# Reading an antibody interface on a plasmid stabilization protein

The surface this antibody Fv covers is a polar patch of helices and loops, rich in charged and amide side chains. It belongs to a plasmid stabilization protein from Actinomycetes, and the sequence here may represent just one domain. Nothing below was made or tested in a lab: every structure and every effect on binding is computed.

Target: MAERSRHPKKDVERALSRAEANQLKVEQNTNRGHKWGDVGCQDTDHAKKSVWSTPRNPGNHAKDLDKYTDGHKDHGR

Starting design: VH: EVKLQESGPGLVAPSQSLSITCTVSGFSDTRYFVNWVRQPPGKGLEWLGMILSPGSTYYNSALKSRLSISKDNSKSQVFLKMNSLQTDDTARYYCARNEFLNGYRIIYYWGQGTSVTVSS VL: DIELTQSPASLAVSLGQRATISCRASKSVLMAEVSLVFWYQQKPGQPPKLLIYLGSIKASGVPDRFWGSGSGTDFTLNIHPVEEEDAATYYCQHRTPSPNTFGAGTKLEIK

Predicted starting complex, target first:
Amino acid sequence: MAERSRHPKKDVERALSRAEANQLKVEQNTNRGHKWGDVGCQDTDHAKKSVWSTPRNPGNHAKDLDKYTDGHKDHGR
Amino acid sequence: EVKLQESGPGLVAPSQSLSITCTVSGFSDTRYFVNWVRQPPGKGLEWLGMILSPGSTYYNSALKSRLSISKDNSKSQVFLKMNSLQTDDTARYYCARNEFLNGYRIIYYWGQGTSVTVSS
Amino acid sequence: DIELTQSPASLAVSLGQRATISCRASKSVLMAEVSLVFWYQQKPGQPPKLLIYLGSIKASGVPDRFWGSGSGTDFTLNIHPVEEEDAATYYCQHRTPSPNTFGAGTKLEIK
């Protein structure tokens, strides 16, 4: 479902879309300020990852989000 | 060696419930995603639903009211239950595990399937 | 929901010729700059086997005579040269967040 708005930074939007494609939950906050929202696992015991509206380095922020997604798909070998 | 093995009732009467067990072996870790897919004789594949590692479930919207997927991590088992069976639920039922390829979960490992006939 | 339409429903191809199988999505399946489209081969009496993922990437062990192409809404699976063992039914599948959907399948027969 496309209920959230698109993140203004292209690299971050790609990372958010990949998280959703892997069944992670992307929530946009209604708050004003520096935080855009969160990425979370379906397991509510797992920590969420903050998503910033204007990160200093959008590419690095996207890499951090990709790392979160990869860590929540990993099931060992 | 990764193996998935479906075990089901074979023959079920209409209006009854179906229960199928998928046993996953060849892994020491139960953190994996399992899909259920069925195939009526001579027809195509129909995705039924999936269960994620934490236990969350997703279902085919057309069948959601009749489906329940659960798992028992201690036995490496995933269960499919379907209520209110009718003759057009006759199919081969597969469980299938995802693999994480190029950043995405993709249905990769399949069991041989178990045949279920719904007949009065 | 996104529907997948495969064509043709069946085709017969001589050994060594080219088979082309089409899959059309009712809406774009592009997500995160990749197409979430997958192709499976199913031989009689066997479970499906993954051939192509993300529209065009071959799965491990898949011969070079198979390839996928397309983007957005229109996808093809190609087999050239067609060999005897390629007699099977081929399914496209999309995977947007949820639910997963298979096409109706295309049966390939060898003349």
């Amino acid at each position: 479902m496309a209920e959230r708005s698109r993140h203004p930074k292209k690299d971050v939007e790609r990372a958010l879309s990949r998280a959703e494609a892997n069944q992670l939950k992307v929530e946009q906050n209604t708050n004003r300020g520096h935080k855009w929202g969160d990425v979370g696992c379906q397991d509510t015991d797992h920590a969420k990852k903050s998503v910033w509206s204007t990160p200093r380095n959008p590419g690095n922020h996207a890499k951090d989000l990709d790392k979160y997604t990869d860590g929540h798909k990993d099931h060992g070998r | 060696e990764v193996k998935l093995q479906e075990s089901g009732p074979g023959l079920v009467a209409p209006s009854q419930s179906l229960s199928i067990t998928c046993t996953v072996s060849g892994f020491s870790d139960t953190r994996y995603f399992v899909n259920w897919v069925r195939q009526p004789p001579g027809k195509g594949l129909e995705w039924l639903g999936m269960i994620l590692s934490p236990g969350s479930t997703y279902y085919n919207s057309a069948l959601k009211s009749r489906l329940s997927i659960s798992k028992d991590n201690s036995k490496s088992q995933v269960f499919l239950k379907m209520n209110s069976l009718q003759t057009d639920d006759t199919a081969r039922y597969y469980c299938a595990r995802n693999e994480f390829l190029n950043g995405y979960r993709i249905i990769y490992y399949w069991g041989q399937g178990t045949s279920v006939t719904v007949s009065s | 929901d996104i529907e997948l339409t495969q064509s043709p429903a069946s085709l017969a191809v001589s050994l060594g010729q080219r088979a082309t199988i089409s899959c059309r999505a009712s809406k774009s399946v592009l997500m995160a700059e990749v197409s979430l489209v997958f192709w499976y081969q199913q031989k009689p009496g066997q479970p499906p086997k993954l051939l192509i993922y993300l529209g065009s990437i071959k799965a491990s062990g898949v011969p070079d005579r198979f390839w996928g192409s397309g983007s957005g809404t229109d996808f093809t699976l190609n087999i050239h040269p067609v060999e005897e063992e390629d007699a099977a039914t081929y399914y496209c599948q999309h995977r947007t967040p949820s639910p997963n959907t298979f096409g109706a399948g295309t049966k390939l027969e060898i003349k």

Numbering runs sequentially along each chain, without an antibody numbering scheme. Antibody residues are marked VH or VL, and all others belong to the target.

At the start, CDR-H3 lies against R18, A21 and N22 on one helix and reaches Q23, D70 and K73. CDR-H2 meets the loop holding Q42 and D43, while the light chain touches the target from S17 to Q23. Each mutant is built on the best design so far and compared with it.

## VH N98->Y and VL S35->N

What happens when two residues with no steady hold on the target grow larger?

Result: VH N98->Y with VL S35->N is predicted to diminish binding. The positions lie in CDR-H3 and CDR-L1, and the mutant cannot be placed on the target with confidence. The original residues may help shape their loops, but the contacts don't say which mutation is responsible. Both are dropped.

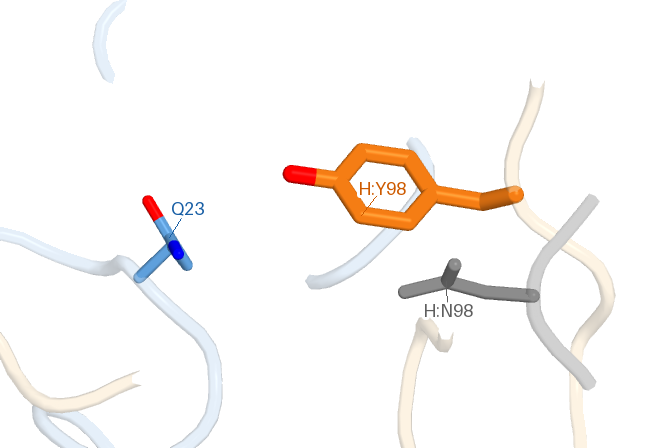
VH N98->Y near Q23, with the old side chain in gray, the new one in orange and target residues in blue. Throughout, dashed lines are the polar contacts of just the one model drawn; a bond that most other predictions lack is treated as absent in the text.

## VH Y104->E

How does an acid fare beside the target's R18?

Result: VH Y104->E is predicted to destabilize the complex. The CDR-H3 tyrosine rests against R18 and A21, whereas the glutamate version has no reliable pose. Glutamate could in principle pair with arginine, but it probably cannot replace the ring's broad contact surface. The tyrosine stays.

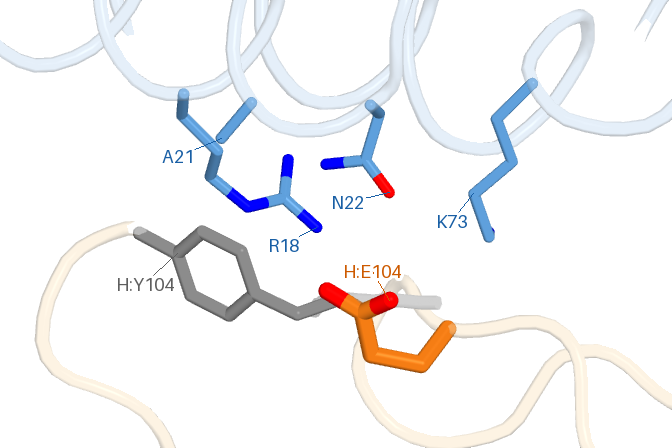
VH Y104->E with target residues R18, A21, N22 and K73.

## VH T30->D

What does a negative charge do in CDR-H1?

Result: Binding is predicted to diminish with VH T30->D. The threonine has no lasting contact with the target, and the mutant's placement is uncertain, so the contacts offer no explanation. The starting design remains the best so far.

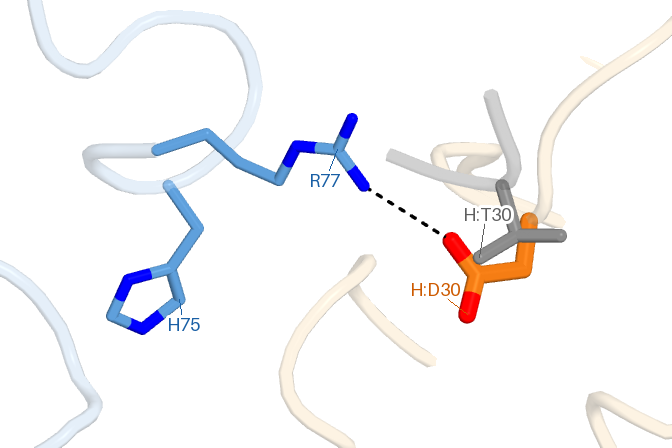
VH T30->D with target residues H75 and R77.

## VH F33->I and VH F100->Y

What comes of trading one phenylalanine for a branched side chain and giving another a hydroxyl?

Result: Together, VH F33->I and VH F100->Y are predicted to stabilize the complex. In CDR-H1, VH I33 now leans on D74, where the phenylalanine had no steady partner. In CDR-H3, VH Y100 keeps the ring's packing against D70 and K73 and adds hydrogen bonds to R18 and D70.

A tyrosine hydroxyl can both donate and accept hydrogen bonds, which suits a spot between a base and an acid. Since the mutations arrive together, neither can claim the gain alone. Both are carried forward.

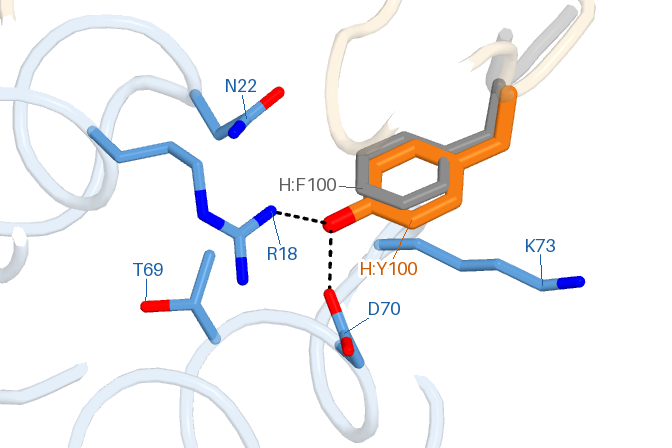
VH F100->Y with target residues R18, N22, T69, D70 and K73.

## VH I33->R

How does arginine compare with isoleucine next to the acidic D74?

Result: VH I33->R is predicted to destabilize the complex severely. The isoleucine packs against D74, but with arginine no dependable pose emerges. A salt bridge looks plausible on paper, yet the site may be unable to accommodate a long, charged side chain. The isoleucine is kept.

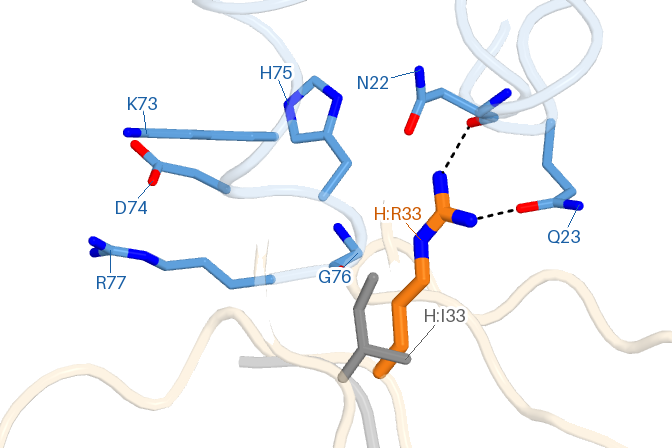
VH I33->R with target residues N22, Q23 and K73 through R77.

## VH M50->T and VH R105->D

What follows from a shorter residue in CDR-H2 and a charge reversal in CDR-H3?

Result: The pairing of VH M50->T and VH R105->D is predicted to diminish binding. Threonine loses the methionine's contact with Q23. The arginine packs on N22 and hydrogen-bonds to Q23 and to the backbones of N22, H72 and K73, while aspartate keeps only the bond from its own backbone to N22.

Elsewhere, VH L52 gains a contact with Q42, but VH S53 loses its backbone bond to D74, and VL A32 and VL R95 let go of R14 and Q23. Aspartate cannot donate side-chain hydrogen bonds to backbone carbonyls, which may matter here, though either mutation could be at fault. Neither is retained.

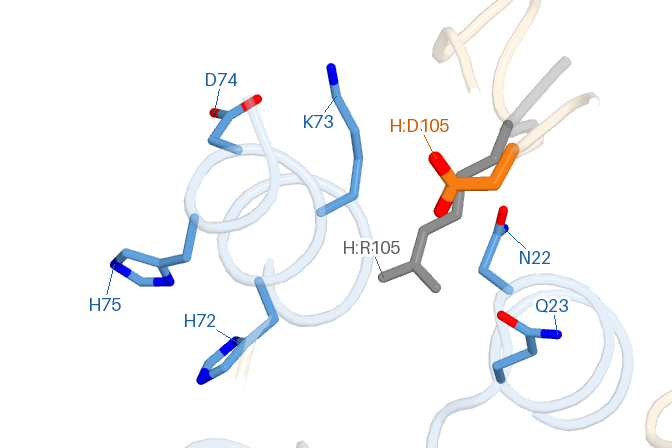
VH R105->D with target residues N22, Q23 and H72 through H75.

## VH S28->P and VH P54->S

What if CDR-H1 gains a proline while CDR-H2 gives one up?

Result: A large drop in binding is predicted for VH S28->P with VH P54->S. VH S28 has no steady target contact, VH P54 sits against H75, and the mutant has no trustworthy pose. Proline restricts the backbone, so adding or removing one could reshape either loop. Both original residues stay.

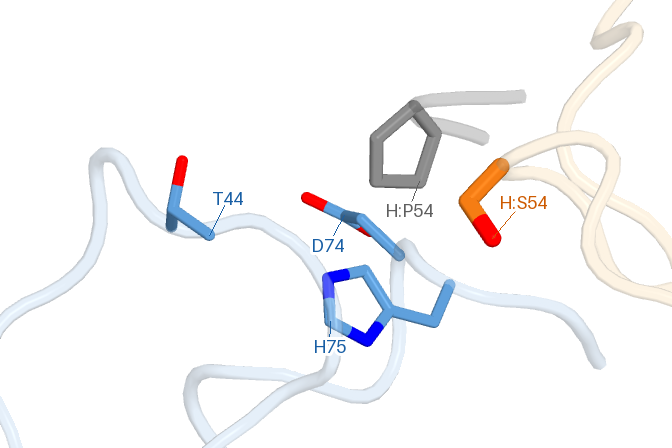
VH P54->S with target residues T44, D74 and H75.

## VL M31->H and VL E33->W

How does the target's helix take to two rings in CDR-L1?

Result: VL M31->H with VL E33->W is predicted to leave binding about the same. The methionine touches A21, while histidine touches S17 instead. Tryptophan packs against K10, which the glutamate only grazes, and VL R95 loses its hydrogen bond to Q23. These exchanges may simply balance out, and the pair is not adopted.

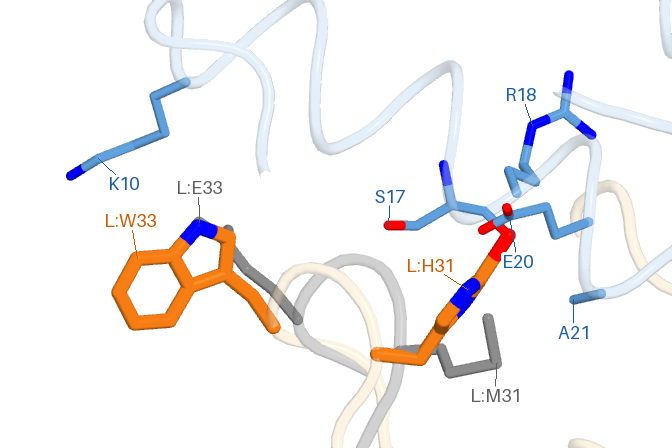
VL M31->H and VL E33->W with target residues K10, S17, R18, E20 and A21.

## VH Y100->L and VL M31->I

How do branched aliphatic side chains do at two contact positions?

Result: VH Y100->L and VL M31->I are jointly predicted to destabilize the complex sharply. Beforehand, the tyrosine bonds to R18 and D70 and packs on D70 and K73, while the methionine meets A21. Afterward, the pose is too uncertain to read. Leucine has neither ring nor hydroxyl, a plausible cause, but the VL mutation may contribute too. Both are discarded.

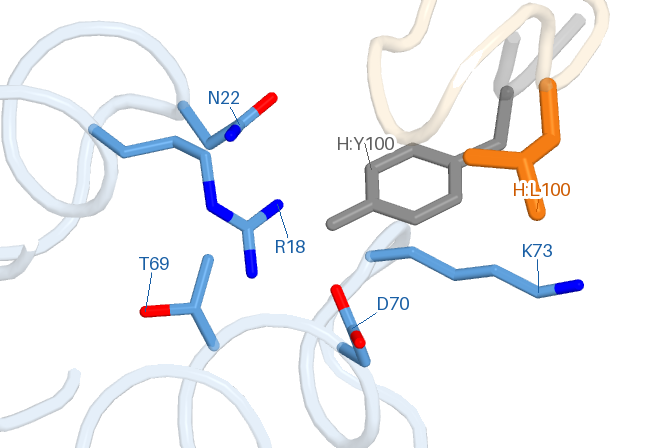
VH Y100->L, with the mutant laid onto the earlier design's pose, beside target residues R18, N22, T69, D70 and K73.

## VH Y104->L

What does a nonpolar side chain without a ring do against R18 and A21?

Result: Predicted binding diminishes greatly with VH Y104->L. The tyrosine's packing on R18 and A21 gives way to a model with no convincing placement. Together with the glutamate mutant, this suggests that a flat ring matters here and that hydrophobicity alone is not enough. The tyrosine remains.

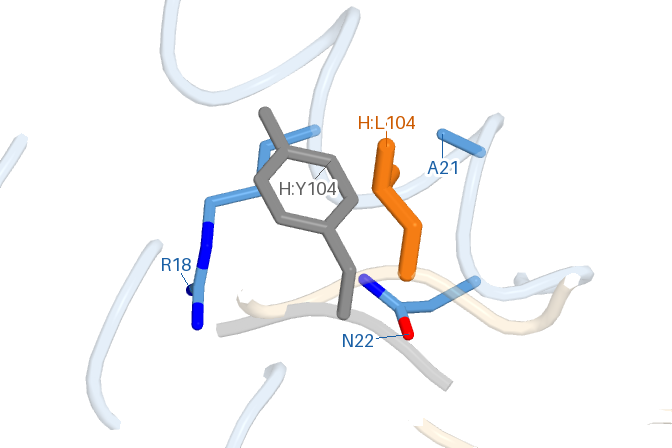
VH Y104->L with target residues R18, A21 and N22.

## VH I33->L and VH R105->V

What happens when isoleucine becomes its isomer and arginine becomes small and nonpolar?

Result: The predicted stability of the complex hardly changes with VH I33->L and VH R105->V. Leucine loses the contact with D74. Valine gives up the arginine's side-chain hydrogen bonds but keeps the backbone bond to N22 and packs on N22 and K73. VH P54 also picks up D43.

The arginine therefore seems dispensable, at least in this combination, perhaps because packing makes up for lost bonds. The best design so far is unchanged.

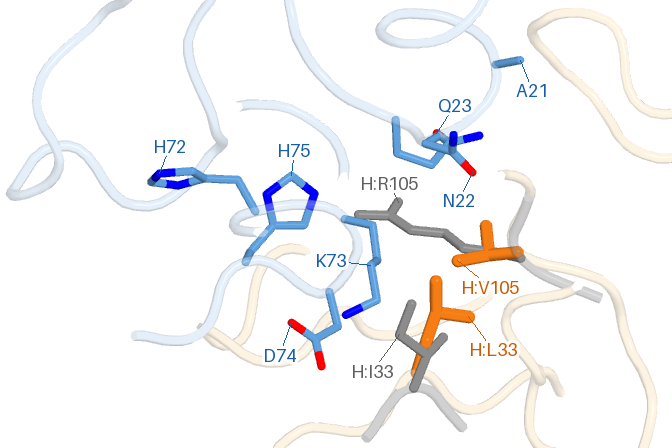
VH R105->V and VH I33->L with target residues A21 through Q23 and H72 through H75.

## VL L36->V

What is the effect of shortening a CDR-L1 side chain near A21?

Result: VL L36->V is predicted to have essentially no effect on binding. Leucine only brushes A21, and valine makes no steady contact, so that light touch probably contributes little. The leucine stays.

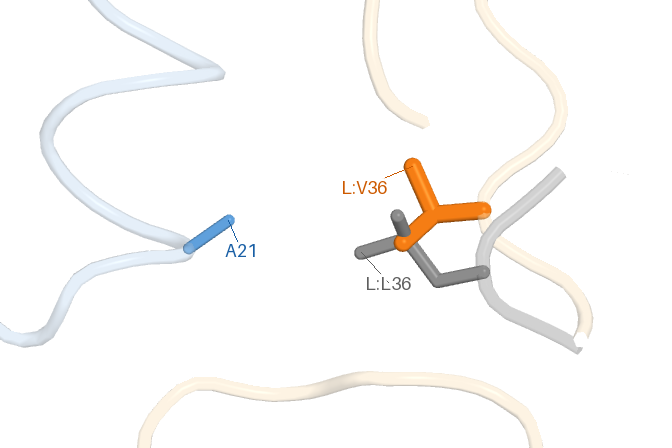
VL L36->V with target residue A21.

## VH Y104->F

What happens if this ring loses its hydroxyl?

Result: VH Y104->F is predicted to boost binding. Phenylalanine packs on R18 and A21 just as tyrosine does. Nearby, the backbone of VL P97 gains a hydrogen bond to Q23, while VL R95 loses its bond to Q23 and VL A32 loses contact with R14.

These shifts do not clearly explain the gain. The hydroxyl has no hydrogen bond to the target, so removing it may spare the cost of stripping away its water while preserving the ring that glutamate and leucine lack. This mutant becomes the best design so far.

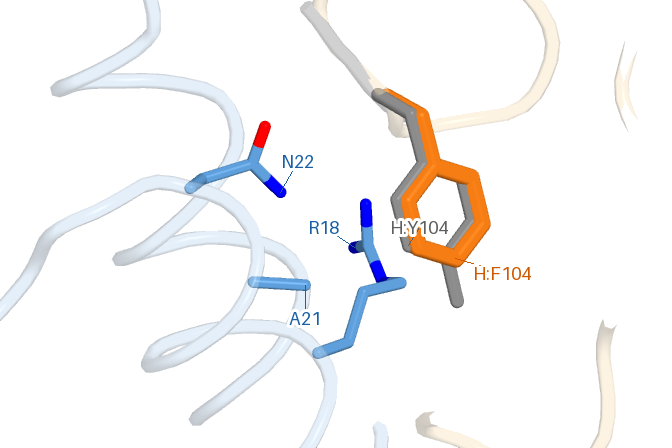
VH Y104->F with target residues R18, A21 and N22.

## VH T30->K

What does a positive charge do at this CDR-H1 position?

Result: With VH T30->K, the complex is predicted to be about as stable as before. Neither threonine nor lysine holds on to the target. Elsewhere, VH D29 comes close to the like-charged D74, and VH S56 loses a hydrogen bond to D43, with no evident net cost. The position seems to tolerate lysine better than aspartate, but the threonine is kept.

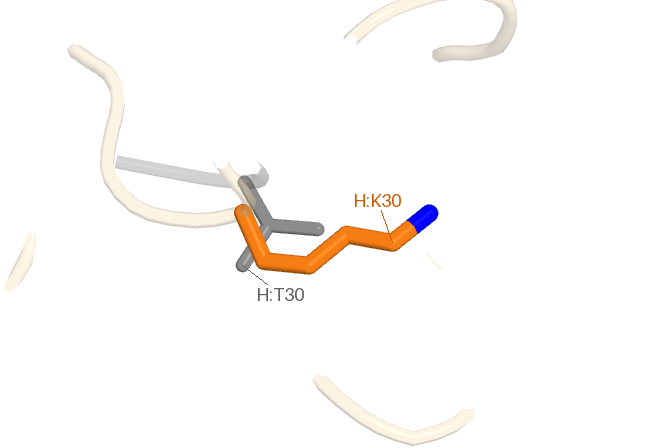
VH T30->K, with no target residue close enough to be drawn.

## VH R105->N

How does a short, neutral amide compare with arginine?

Result: VH R105->N is predicted to stabilize the complex. Asparagine keeps the bond from its own backbone to N22 and hydrogen-bonds to the N22 side chain and the K73 backbone. The arginine's bonds to Q23 and to the backbones of N22 and H72 disappear, as does its packing on N22.

Fewer contacts can evidently make a better fit. An amide can donate hydrogen bonds, unlike the side chains of aspartate and valine, and it has less flexibility to lose than arginine. That may be why it suits this spot. The mutation is carried forward.

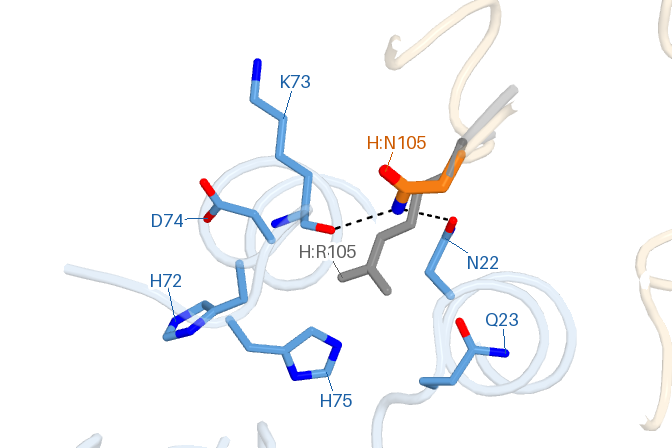
VH R105->N with target residues N22, Q23 and H72 through H75.

## The best design overall

The best design combines VH F33->I, F100->Y, Y104->F and R105->N with an unchanged VL. It is predicted to bind far better than the start, and its interface is modelled with confidence.

Final design: VH: EVKLQESGPGLVAPSQSLSITCTVSGFSDTRYIVNWVRQPPGKGLEWLGMILSPGSTYYNSALKSRLSISKDNSKSQVFLKMNSLQTDDTARYYCARNEYLNGFNIIYYWGQGTSVTVSS VL: DIELTQSPASLAVSLGQRATISCRASKSVLMAEVSLVFWYQQKPGQPPKLLIYLGSIKASGVPDRFWGSGSGTDFTLNIHPVEEEDAATYYCQHRTPSPNTFGAGTKLEIK

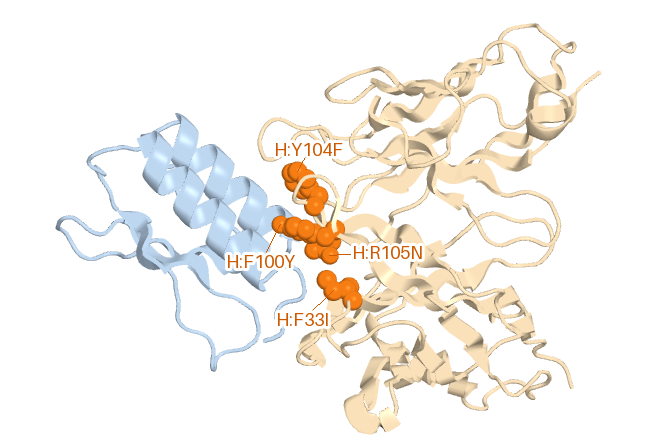
The whole final complex, with the target in pale blue, the binder in pale orange and side chains that differ from the start as orange spheres.

## What this target wants from a binder

The predictions favor a CDR-H3 that bridges the R18 to N22 helix and the region around D70 and K73. VH 104 does best with a plain aromatic ring against R18 and A21. VH 100 suits tyrosine, whose hydroxyl links R18 and D70, although it was never varied alone. VH 105 favors a short, neutral amide bonding to N22 and K73. Backbone hydrogen bonds from VH G103 to R18 and N22, and from VH N105 to N22, complete this core.

Around it, the models favor a nonpolar residue such as isoleucine at VH 33, beside D74. In the final complex, VH R31 forms a salt bridge with D74 and reaches G76 and R77, while VH S53 bonds to the D74 backbone. VH M50, L52, P54, S56 and Y58 together cover Q23, Q42, D43 and H75. VL M31, A32, E33 and R95 line the helix from R14 to A21, and CDR-L1 tolerates some substitutions without a predicted gain.

The predictions argue against glutamate or leucine at VH 104, arginine at VH 33 and aspartate at VH 30. They also disfavor, as pairs, VH N98->Y with VL S35->N, VH M50->T with VH R105->D, VH S28->P with VH P54->S, and VH Y100->L with VL M31->I. Although this surface is highly charged, the mutations it favors in these models are all neutral side chains that pack closely or place a hydrogen bond well.